Scientist: The target is a bacterial thioesterase domain-containing protein, possibly just one domain of it, and the binder is a nanobody.

The target sequence is: MWETRIYYGDTDAGGVIYYANYLRYFEKSWFEYLAARGLSLVDWEKQGIYFIIKRVEVDYISPARYGEIIQVQTDVAQVTRASFTFHHRVILKDSGRLIAEGKNQMVCITVEGKLRRFPPEFLGRLQERGE

The starting nanobody, numbered sequentially along its chain, is: QVQLVESGGGSVQAGGSLRLSCAASGVDSGLAAMGWFRQAPGKQREFVAAIPLRFGITYYADSVKGRFTITRDNAKNTMYLQMDSLKPEDTAVYYCNALSIGGYFGAKDYWGQGTQVTVSS

Co-folded model of the target and the binder:
């Protein structure tokens, strides 16, 4: 889980989160999901194993405004040897209101850009119960 | 016009259980989530639990995690809140909520009339 206050620079002219910023919030949240499980993408890249987002889906449900606090909650689903999906929920901390939902499909590639299977060690840790 | 009707409230002793129901009618399209809120006397309404309708992954207020479970029966347009291990602090009027997709200018909330839950020591 990742949490932030919304500052003026996060908003559009109408004072609500600029729609594209949700993608960055998802990235921060799935990064923290991996870190909590001891998974460092930088360390895997040193071994020639790269992780990329292949597909993103976002549903914009209601606005969040300057000064409000959001929480991004992330789970994994649809785990295979070839891909898995991060599922994200963006909620207002104080009210529990659903702000947005998203999916990031992650795949693994070689340095040459070819699709490959995830290392079994990676998938094992990915599915551990986090705290 | 979305209408929400709660039922299942009542009085129980601490440690007991209750199951709330929320029947939704007039649902045209565009609901993004359903949930439960509660309001104790002299306090602001607070979030309890929600179920997003597209992906169905539930979430809860910290004060009720592990004790309350929200579920939905899509065929009946009915949402449930199973409340276990009830505490006197859970005493409140419980409101069913539905949230429509509102886009840029704001989402629309629909509220039920509320059902009283009383937990005695």
């Amino acid at each position: 889980m990742w949490e932030t206050r919304i500052y003026y620079g996060d908003t559009d002219a109408g004072g609500v989160i600029y729609y594209a910023n949700y993608l960055r919030y998802f990235e921060k949240s799935w990064f923290e999901y991996l870190a909590a499980r001891g998974l460092s993408l930088v360390d895997w890249e040193k071994q020639g194993i790269y992780f990329i987002i292949k597909r993103v889906e976002v549903d914009y449900i209601s606005p969040a405004r300057y000064g409000e606090i959001i929480q991004v909650q992330t789970d994994v689903a649809q785990v295979t040897r070839a891909s898995f999906t991060f599922h994200h929920r963006v909620i207002l901390k104080d009210s529990g209101r659903l702000i947005a939902e998203g999916k990031n499909q992650m795949v693994c590639i070689t340095v040459e850009g070819k699709l490959r299977r995830f290392p079994p060690e990676f998938l094992g840790r990915l599915q551990e119960r986090g705290e | 016009q979305v209408q929400l009707v709660e039922s299942g409230g009542g009085s129980v002793q601490a440690g007991g259980s209750l199951r709330l129901s929320c029947a939704a009618s007039g649902v045209d399209s565009g609901l993004a989530a359903m949930g439960w809120f509660r309001q104790a006397p002299g306090k602001q309404r607070e979030f309890v639990a929600a179920i997003p309708l597209r992906f169905g992954i539930t979430y809860y207020a910290d004060s009720v995690k592990g004790r309350f479970t929200i579920t939905r029966d899509n065929a009946k347009n009915t949402m449930y809140l199973q409340m276990d291990s009830l505490k006197p602090e859970d005493t409140a009027v419980y409101y069913c909520n539905a949230l429509s997709i509102g886009g840029y200018f704001g989402a629309k909330d629909y509220w039920g009339q509320g059902t009283q839950v009383t937990v005695s020591s």

What is the site like?

Colleague: It spans several strands and nearby loops, mixing hydrophobic target residues such as Ile61 and Leu98 with charged ones such as Asp59, Arg89 and Arg97. Every structure and outcome here reflects a prediction model's view of the interface, not a laboratory measurement. Each variant is compared with its parent, the best design so far.

Scientist: What does p.Phe55Tyr do in the binder's CDR2?

Colleague: It ranks far worse. Phe55 rests against target Glu101 and Lys103, whereas the tyrosine variant cannot be placed reliably. The added hydroxyl may lack room or a partner there.

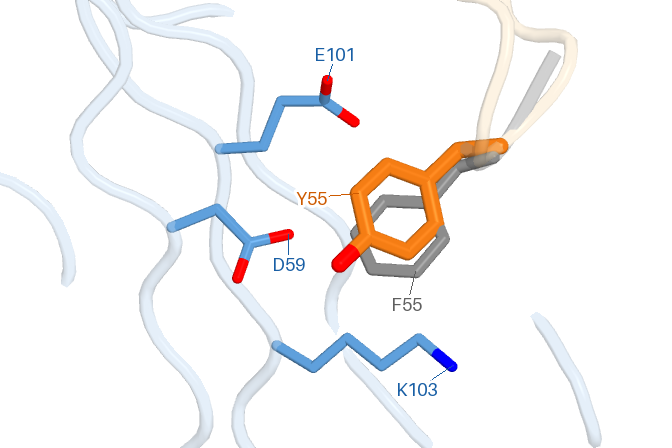
Binder p.Phe55Tyr overlaid on the parent's pose, with the old side chain gray, the new one orange, and target Asp59, Glu101 and Lys103 blue. Each close-up shows one of several predicted models, with close polar atoms joined by dashes; the text follows the consensus of the predictions, so the two can differ.

Scientist: And p.Asp109Pro, in CDR3?

Colleague: That is a large predicted loss. Asp109 forms a salt bridge with target Arg97, and with proline no convincing complex emerges. Proline removes the charge and restricts the backbone, and either could matter.

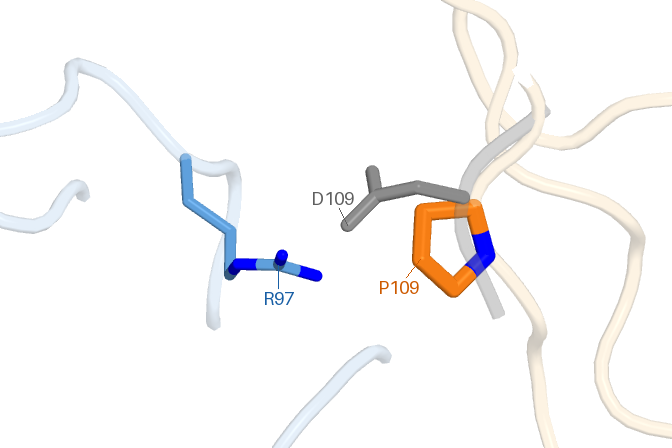
Binder p.Asp109Pro overlaid on the parent's pose, with target Arg97.

Scientist: How does p.Ala107Pro fare in the same loop?

Colleague: It comes out far behind in the prediction. Ala107 only grazes target Ile61, Ser62, Pro63 and Arg97, yet proline leaves the binder's position uncertain. Such light contacts explain little, though the loop may need a small, undemanding residue here.

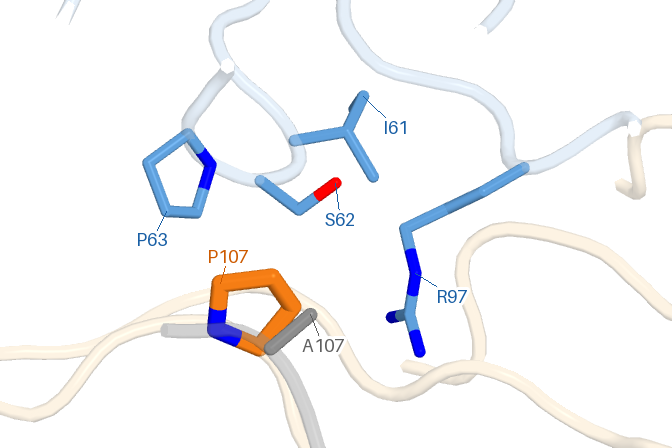
Binder p.Ala107Pro overlaid on the parent's pose, with target Ile61, Ser62, Pro63 and Arg97.

Scientist: What about p.Pro52Thr in CDR2, together with p.Gly102Lys and p.Ala107Pro in CDR3?

Colleague: This is a much poorer predicted binder, with no dependable placement. In the parent, Pro52 lies against target Leu98, and Gly102 hydrogen-bonds to target Ile61, backbone to backbone. Since p.Ala107Pro does badly alone, it could account for the loss, and the other replacements cannot be judged separately.

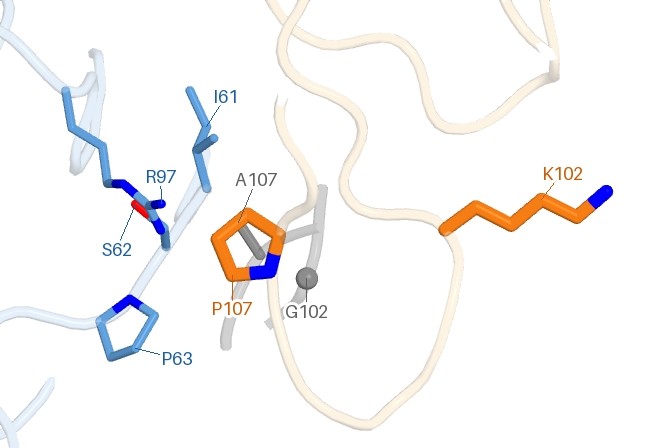
Binder p.Ala107Pro and p.Gly102Lys, with target Ile61, Ser62, Pro63 and Arg97.

Scientist: Suppose the replacement is p.Ala107Trp?

Colleague: It is predicted to destabilize the complex greatly. Alanine's glancing contacts give way to an unresolved arrangement. The large indole may crowd the loop or the target, which fits a preference for something small. The starting design remains the parent.

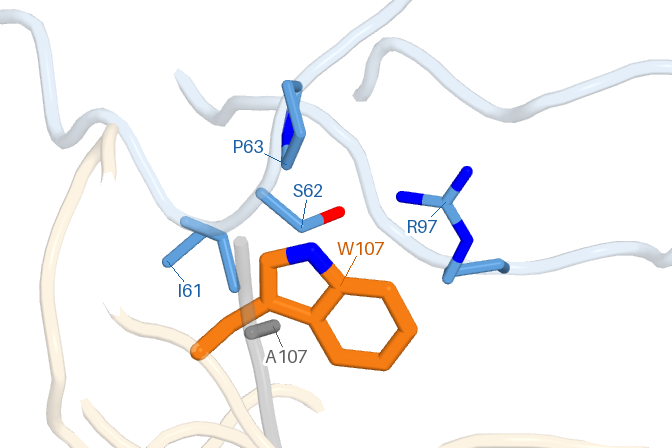
Binder p.Ala107Trp, with target Ile61, Ser62, Pro63 and Arg97.

Scientist: What happens with p.Ile101Ser in CDR3?

Colleague: It ranks better and becomes the parent. Binder Ile101 hardly engages target Tyr60 and Ile61, but serine hydrogen-bonds to the backbone of both and fits against Ile61. A short side chain with a hydroxyl probably suits this spot because it can satisfy backbone groups that a hydrocarbon cannot.

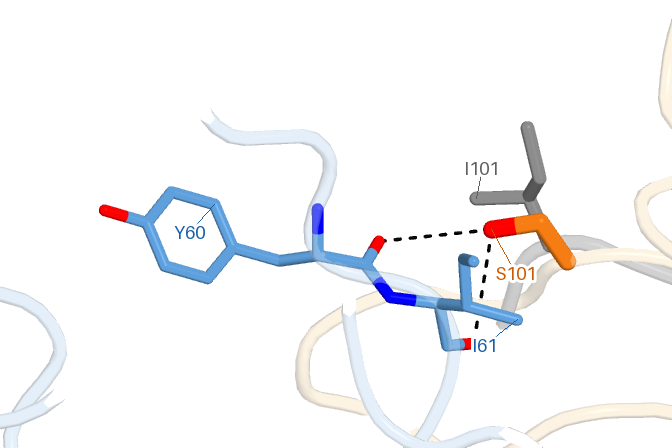
Binder p.Ile101Ser, with target Tyr60 and Ile61.

Scientist: On that parent, what does p.Ile57Glu do in CDR2?

Colleague: The predicted loss is large. Binder Ile57 contacts target Asp75, His87 and Arg89, while the glutamate variant has no trustworthy pose. Arg89 might look like a partner for an acid, but repulsion from Asp75, or the cost of burying a charge, may outweigh that attraction.

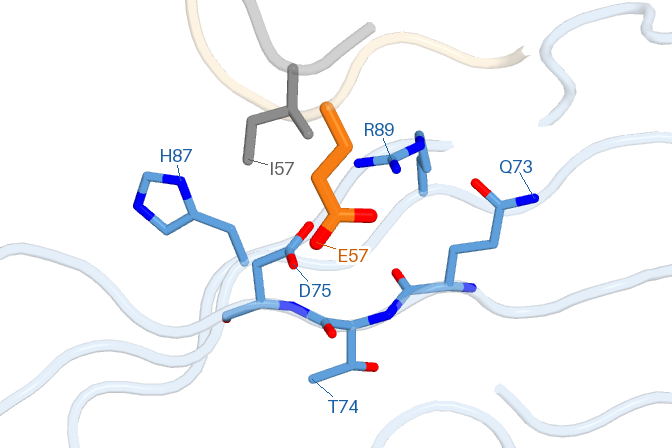
Binder p.Ile57Glu overlaid on the parent's pose, with target Gln73, Thr74, Asp75, His87 and Arg89.

Scientist: And next door, p.Thr58Ala?

Colleague: That comes out ahead in the prediction and is carried forward with Ser101. Thr58 only brushes target Arg89, and alanine makes no lasting contact with the target, so the contacts don't explain the gain.

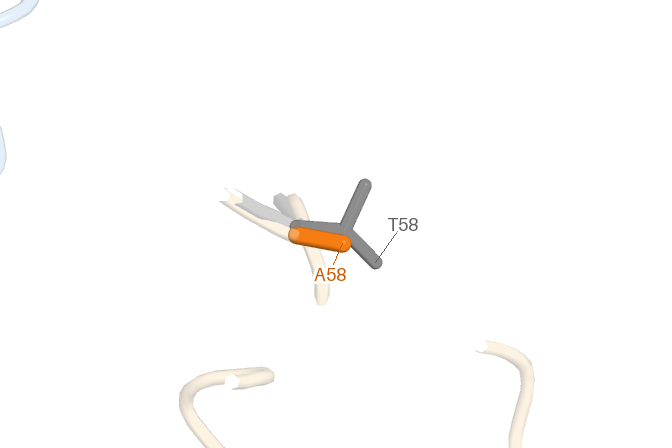
Binder p.Thr58Ala, with no target residue near enough to be drawn.

Scientist: How about p.Leu53Ile, also in CDR2?

Colleague: It ranks about level, so the parent keeps leucine. Neither side chain consistently reaches the target, which may be why moving a branch point matters so little.

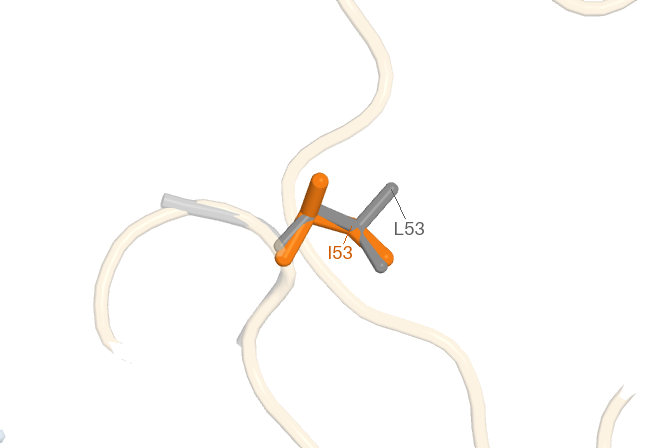
Binder p.Leu53Ile, with no target residue near enough to be drawn.

Scientist: Back in CDR3, what comes of p.Ser101Leu?

Colleague: It ranks far worse. Serine's hydrogen bonds to the backbone of target Tyr60 and Ile61 disappear, and leucine finds no stable contact. Binder Ala107 gains a backbone hydrogen bond to target Arg97, evidently too little to compensate. Both leucine and isoleucine trail serine here, suggesting that a small hydrogen-bonding group is worth more than hydrophobic bulk.

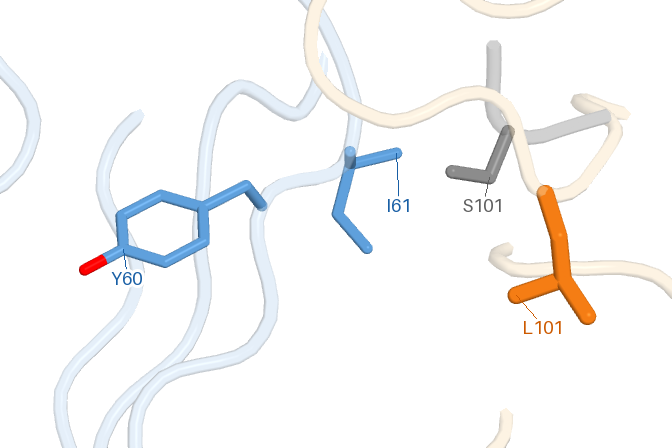
Binder p.Ser101Leu, with target Tyr60 and Ile61.

Scientist: What if CDR2 takes p.Pro52Thr, p.Arg54Lys and p.Ile57Ser together?

Colleague: That variant is a better predicted binder, and all three replacements enter the parent. Thr52 keeps proline's contact with target Leu98 and adds packing and a hydrogen bond with target Glu101. Arg54 lies against target Asp59 and pairs with its charge, whereas Lys54 forms salt bridges with both target Glu57 and Asp59.

Binder Ile57 touches target Asp75 and Arg89, while Ser57 leaves Asp75, stays against Arg89 and hydrogen-bonds to it. Binder Phe55 also picks up target His87. The loop seems better matched to this charged surface, but no single replacement can take the credit.

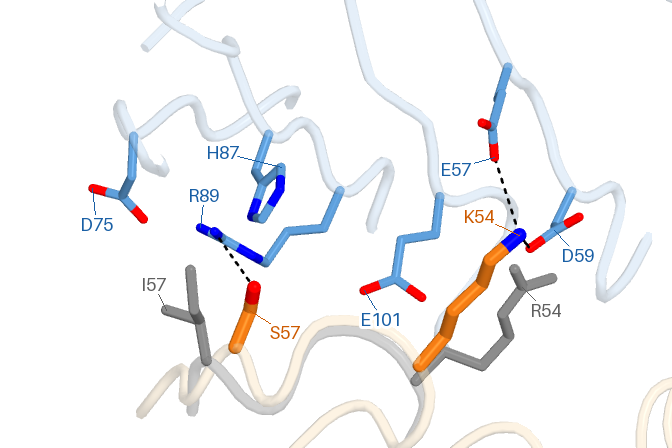
Binder p.Arg54Lys and p.Ile57Ser, with target Glu57, Asp59, Asp75, His87, Arg89 and Glu101.

Scientist: And if CDR3 takes p.Leu99Asp, p.Tyr104Arg and p.Asp109Leu?

Colleague: It falls far behind in the prediction, without a credible pose. In the parent, Leu99 sits against target Arg97 and Leu98, Tyr104 hydrogen-bonds to target Asp12 while contacting it and Val16, and Asp109 pairs with target Arg97. The variant puts charges in place of packing side chains and removes the arginine's partner. Any of these could hurt.

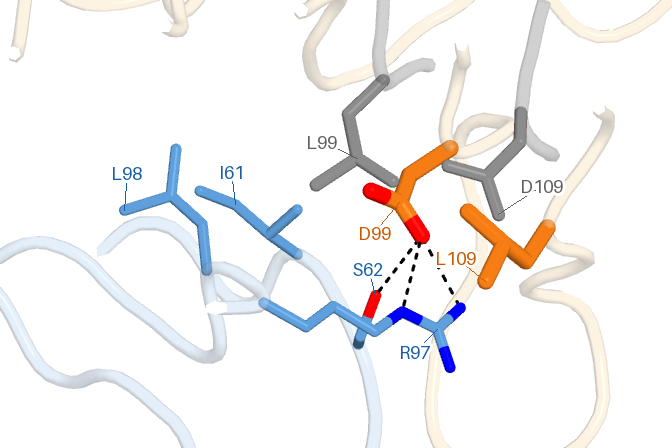
Binder p.Leu99Asp and p.Asp109Leu, with target Ile61, Ser62, Arg97 and Leu98.

Scientist: What does p.Leu99Ile do by itself?

Colleague: It gives a much poorer predicted binder. Leucine nestles against target Arg97 and Leu98, but isoleucine merely skims them and Ile61.

The changes spread, too. Binder Lys54 loses its salt bridge to target Glu57, Phe55 loses target His87, and Ser101 loses its bond to the backbone of target Tyr60. New packing, of Lys54 against target Asp59 and Tyr104 against target Tyr60 and Ile61, doesn't make up for that. Shape appears to matter here, since isoleucine is similarly hydrophobic but branches nearer the backbone.

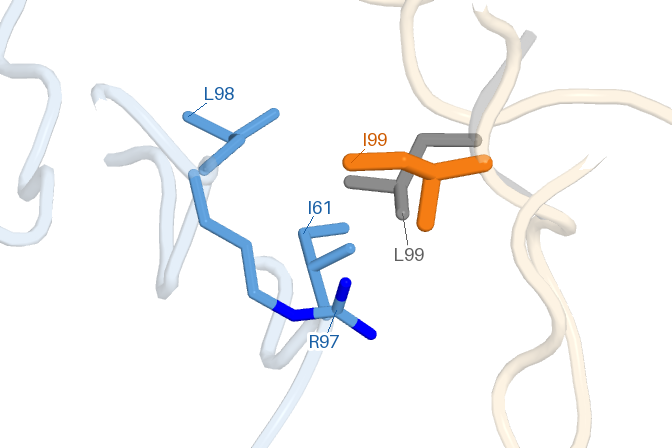
Binder p.Leu99Ile, with target Ile61, Arg97 and Leu98.

Scientist: Where does p.Asp109Trp land?

Colleague: It ranks far below the parent. Tryptophan cannot keep the salt bridge to target Arg97, and the binder's placement becomes unreliable. Aromatic rings can stack on arginine, but every variant lacking Asp109 does badly, which points to a need for the carboxylate.

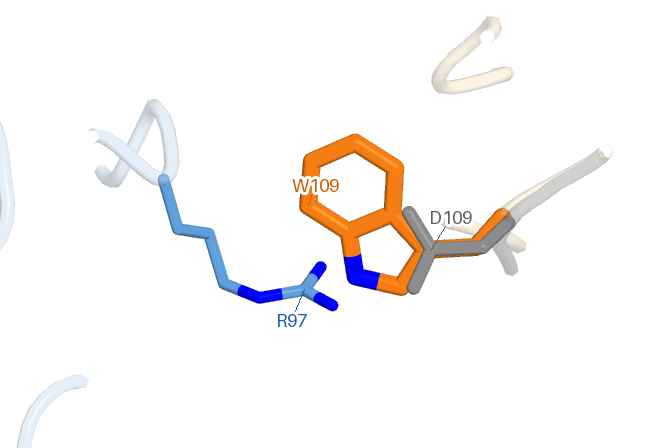
Binder p.Asp109Trp overlaid on the parent's pose, with target Arg97.

Scientist: How do p.Ser101Asp, p.Gly102Asn and p.Tyr104Lys do together in CDR3?

Colleague: They are predicted to destabilize the complex markedly. Asp101 only grazes target Ile61, without serine's hydrogen bonds. Asn102 loses glycine's backbone bond to Ile61, and Lys104 gives up tyrosine's hold on target Asp12 and Val16.

The unchanged binder Gly103 also loses its backbone bond to Ile61, and Lys54 its bridge to target Glu57, although Lys54 gains packing with target Asp59 and Leu99 with Ile61. This stretch of CDR3 seems to loosen from the target, but the cause can't be assigned to one replacement.

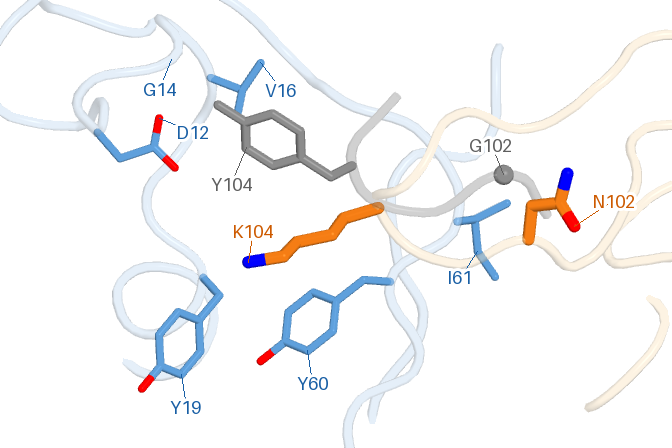
Binder p.Tyr104Lys and p.Gly102Asn, with target Asp12, Gly14, Val16, Tyr19, Tyr60 and Ile61.

Scientist: What about p.Phe105Pro in that loop?

Colleague: The result is a large predicted loss. Phe105 has no persistent target contact, and proline just brushes target Pro63. However, binder Ser101 loses its bonds to the backbone of target Tyr60 and Ile61, and Phe55 loses target His87, while Lys54 gains packing with target Asp59. Proline probably reshapes the loop and displaces residues that do make contact.

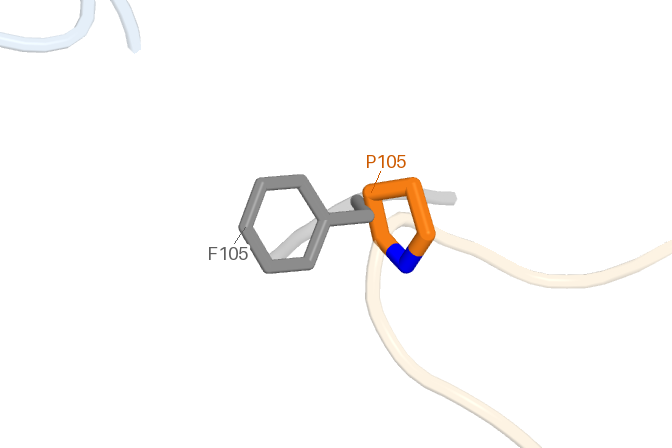
Binder p.Phe105Pro, with no target residue near enough to be drawn.

Scientist: Which design is best overall?

Colleague: The one carrying p.Pro52Thr, p.Arg54Lys, p.Ile57Ser, p.Thr58Ala and p.Ile101Ser. It ranks far better than the start, with moderate confidence in its predicted interface.

Its sequence is: QVQLVESGGGSVQAGGSLRLSCAASGVDSGLAAMGWFRQAPGKQREFVAAITLKFGSAYYADSVKGRFTITRDNAKNTMYLQMDSLKPEDTAVYYCNALSSGGYFGAKDYWGQGTQVTVSS

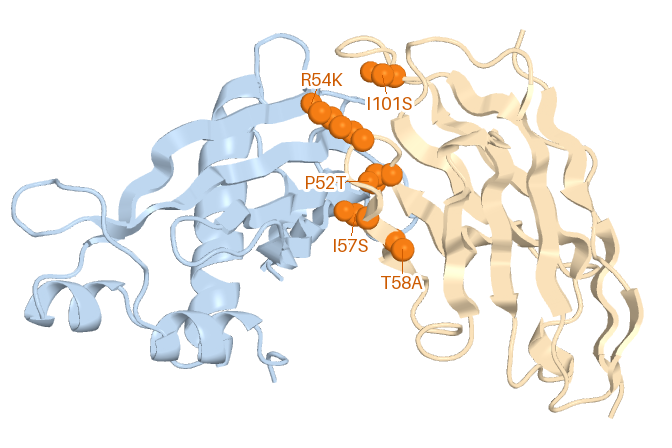
The whole final complex, with the target pale blue, the binder pale orange, and side chains that differ from the start as orange spheres.

Scientist: So what does this target want from a binder?

Colleague: The predictions favor a CDR3 that hydrogen-bonds to the target backbone at Tyr60 and Ile61, using a small hydroxyl side chain at binder position 101 and the backbones of Gly102 and Gly103. They favor leucine at 99 against target Arg97 and Leu98, and aspartate at 109 to pair with Arg97.

In CDR2 they favor phenylalanine at 55, alanine at 58 for unclear reasons, and a polar set supported only as a group: Thr52 for target Glu101, Lys54 for target Glu57 and Asp59, and Ser57 for target Arg89. Binder Ala32, Phe47, Tyr59 and Tyr104 also line the modelled interface, though no variant isolates their roles.

The predictions argue against hydrophobic bulk at binder position 101, isoleucine at 99, tyrosine at 55, glutamate at 57, losing the acid at 109, proline at 105, and proline or tryptophan at 107.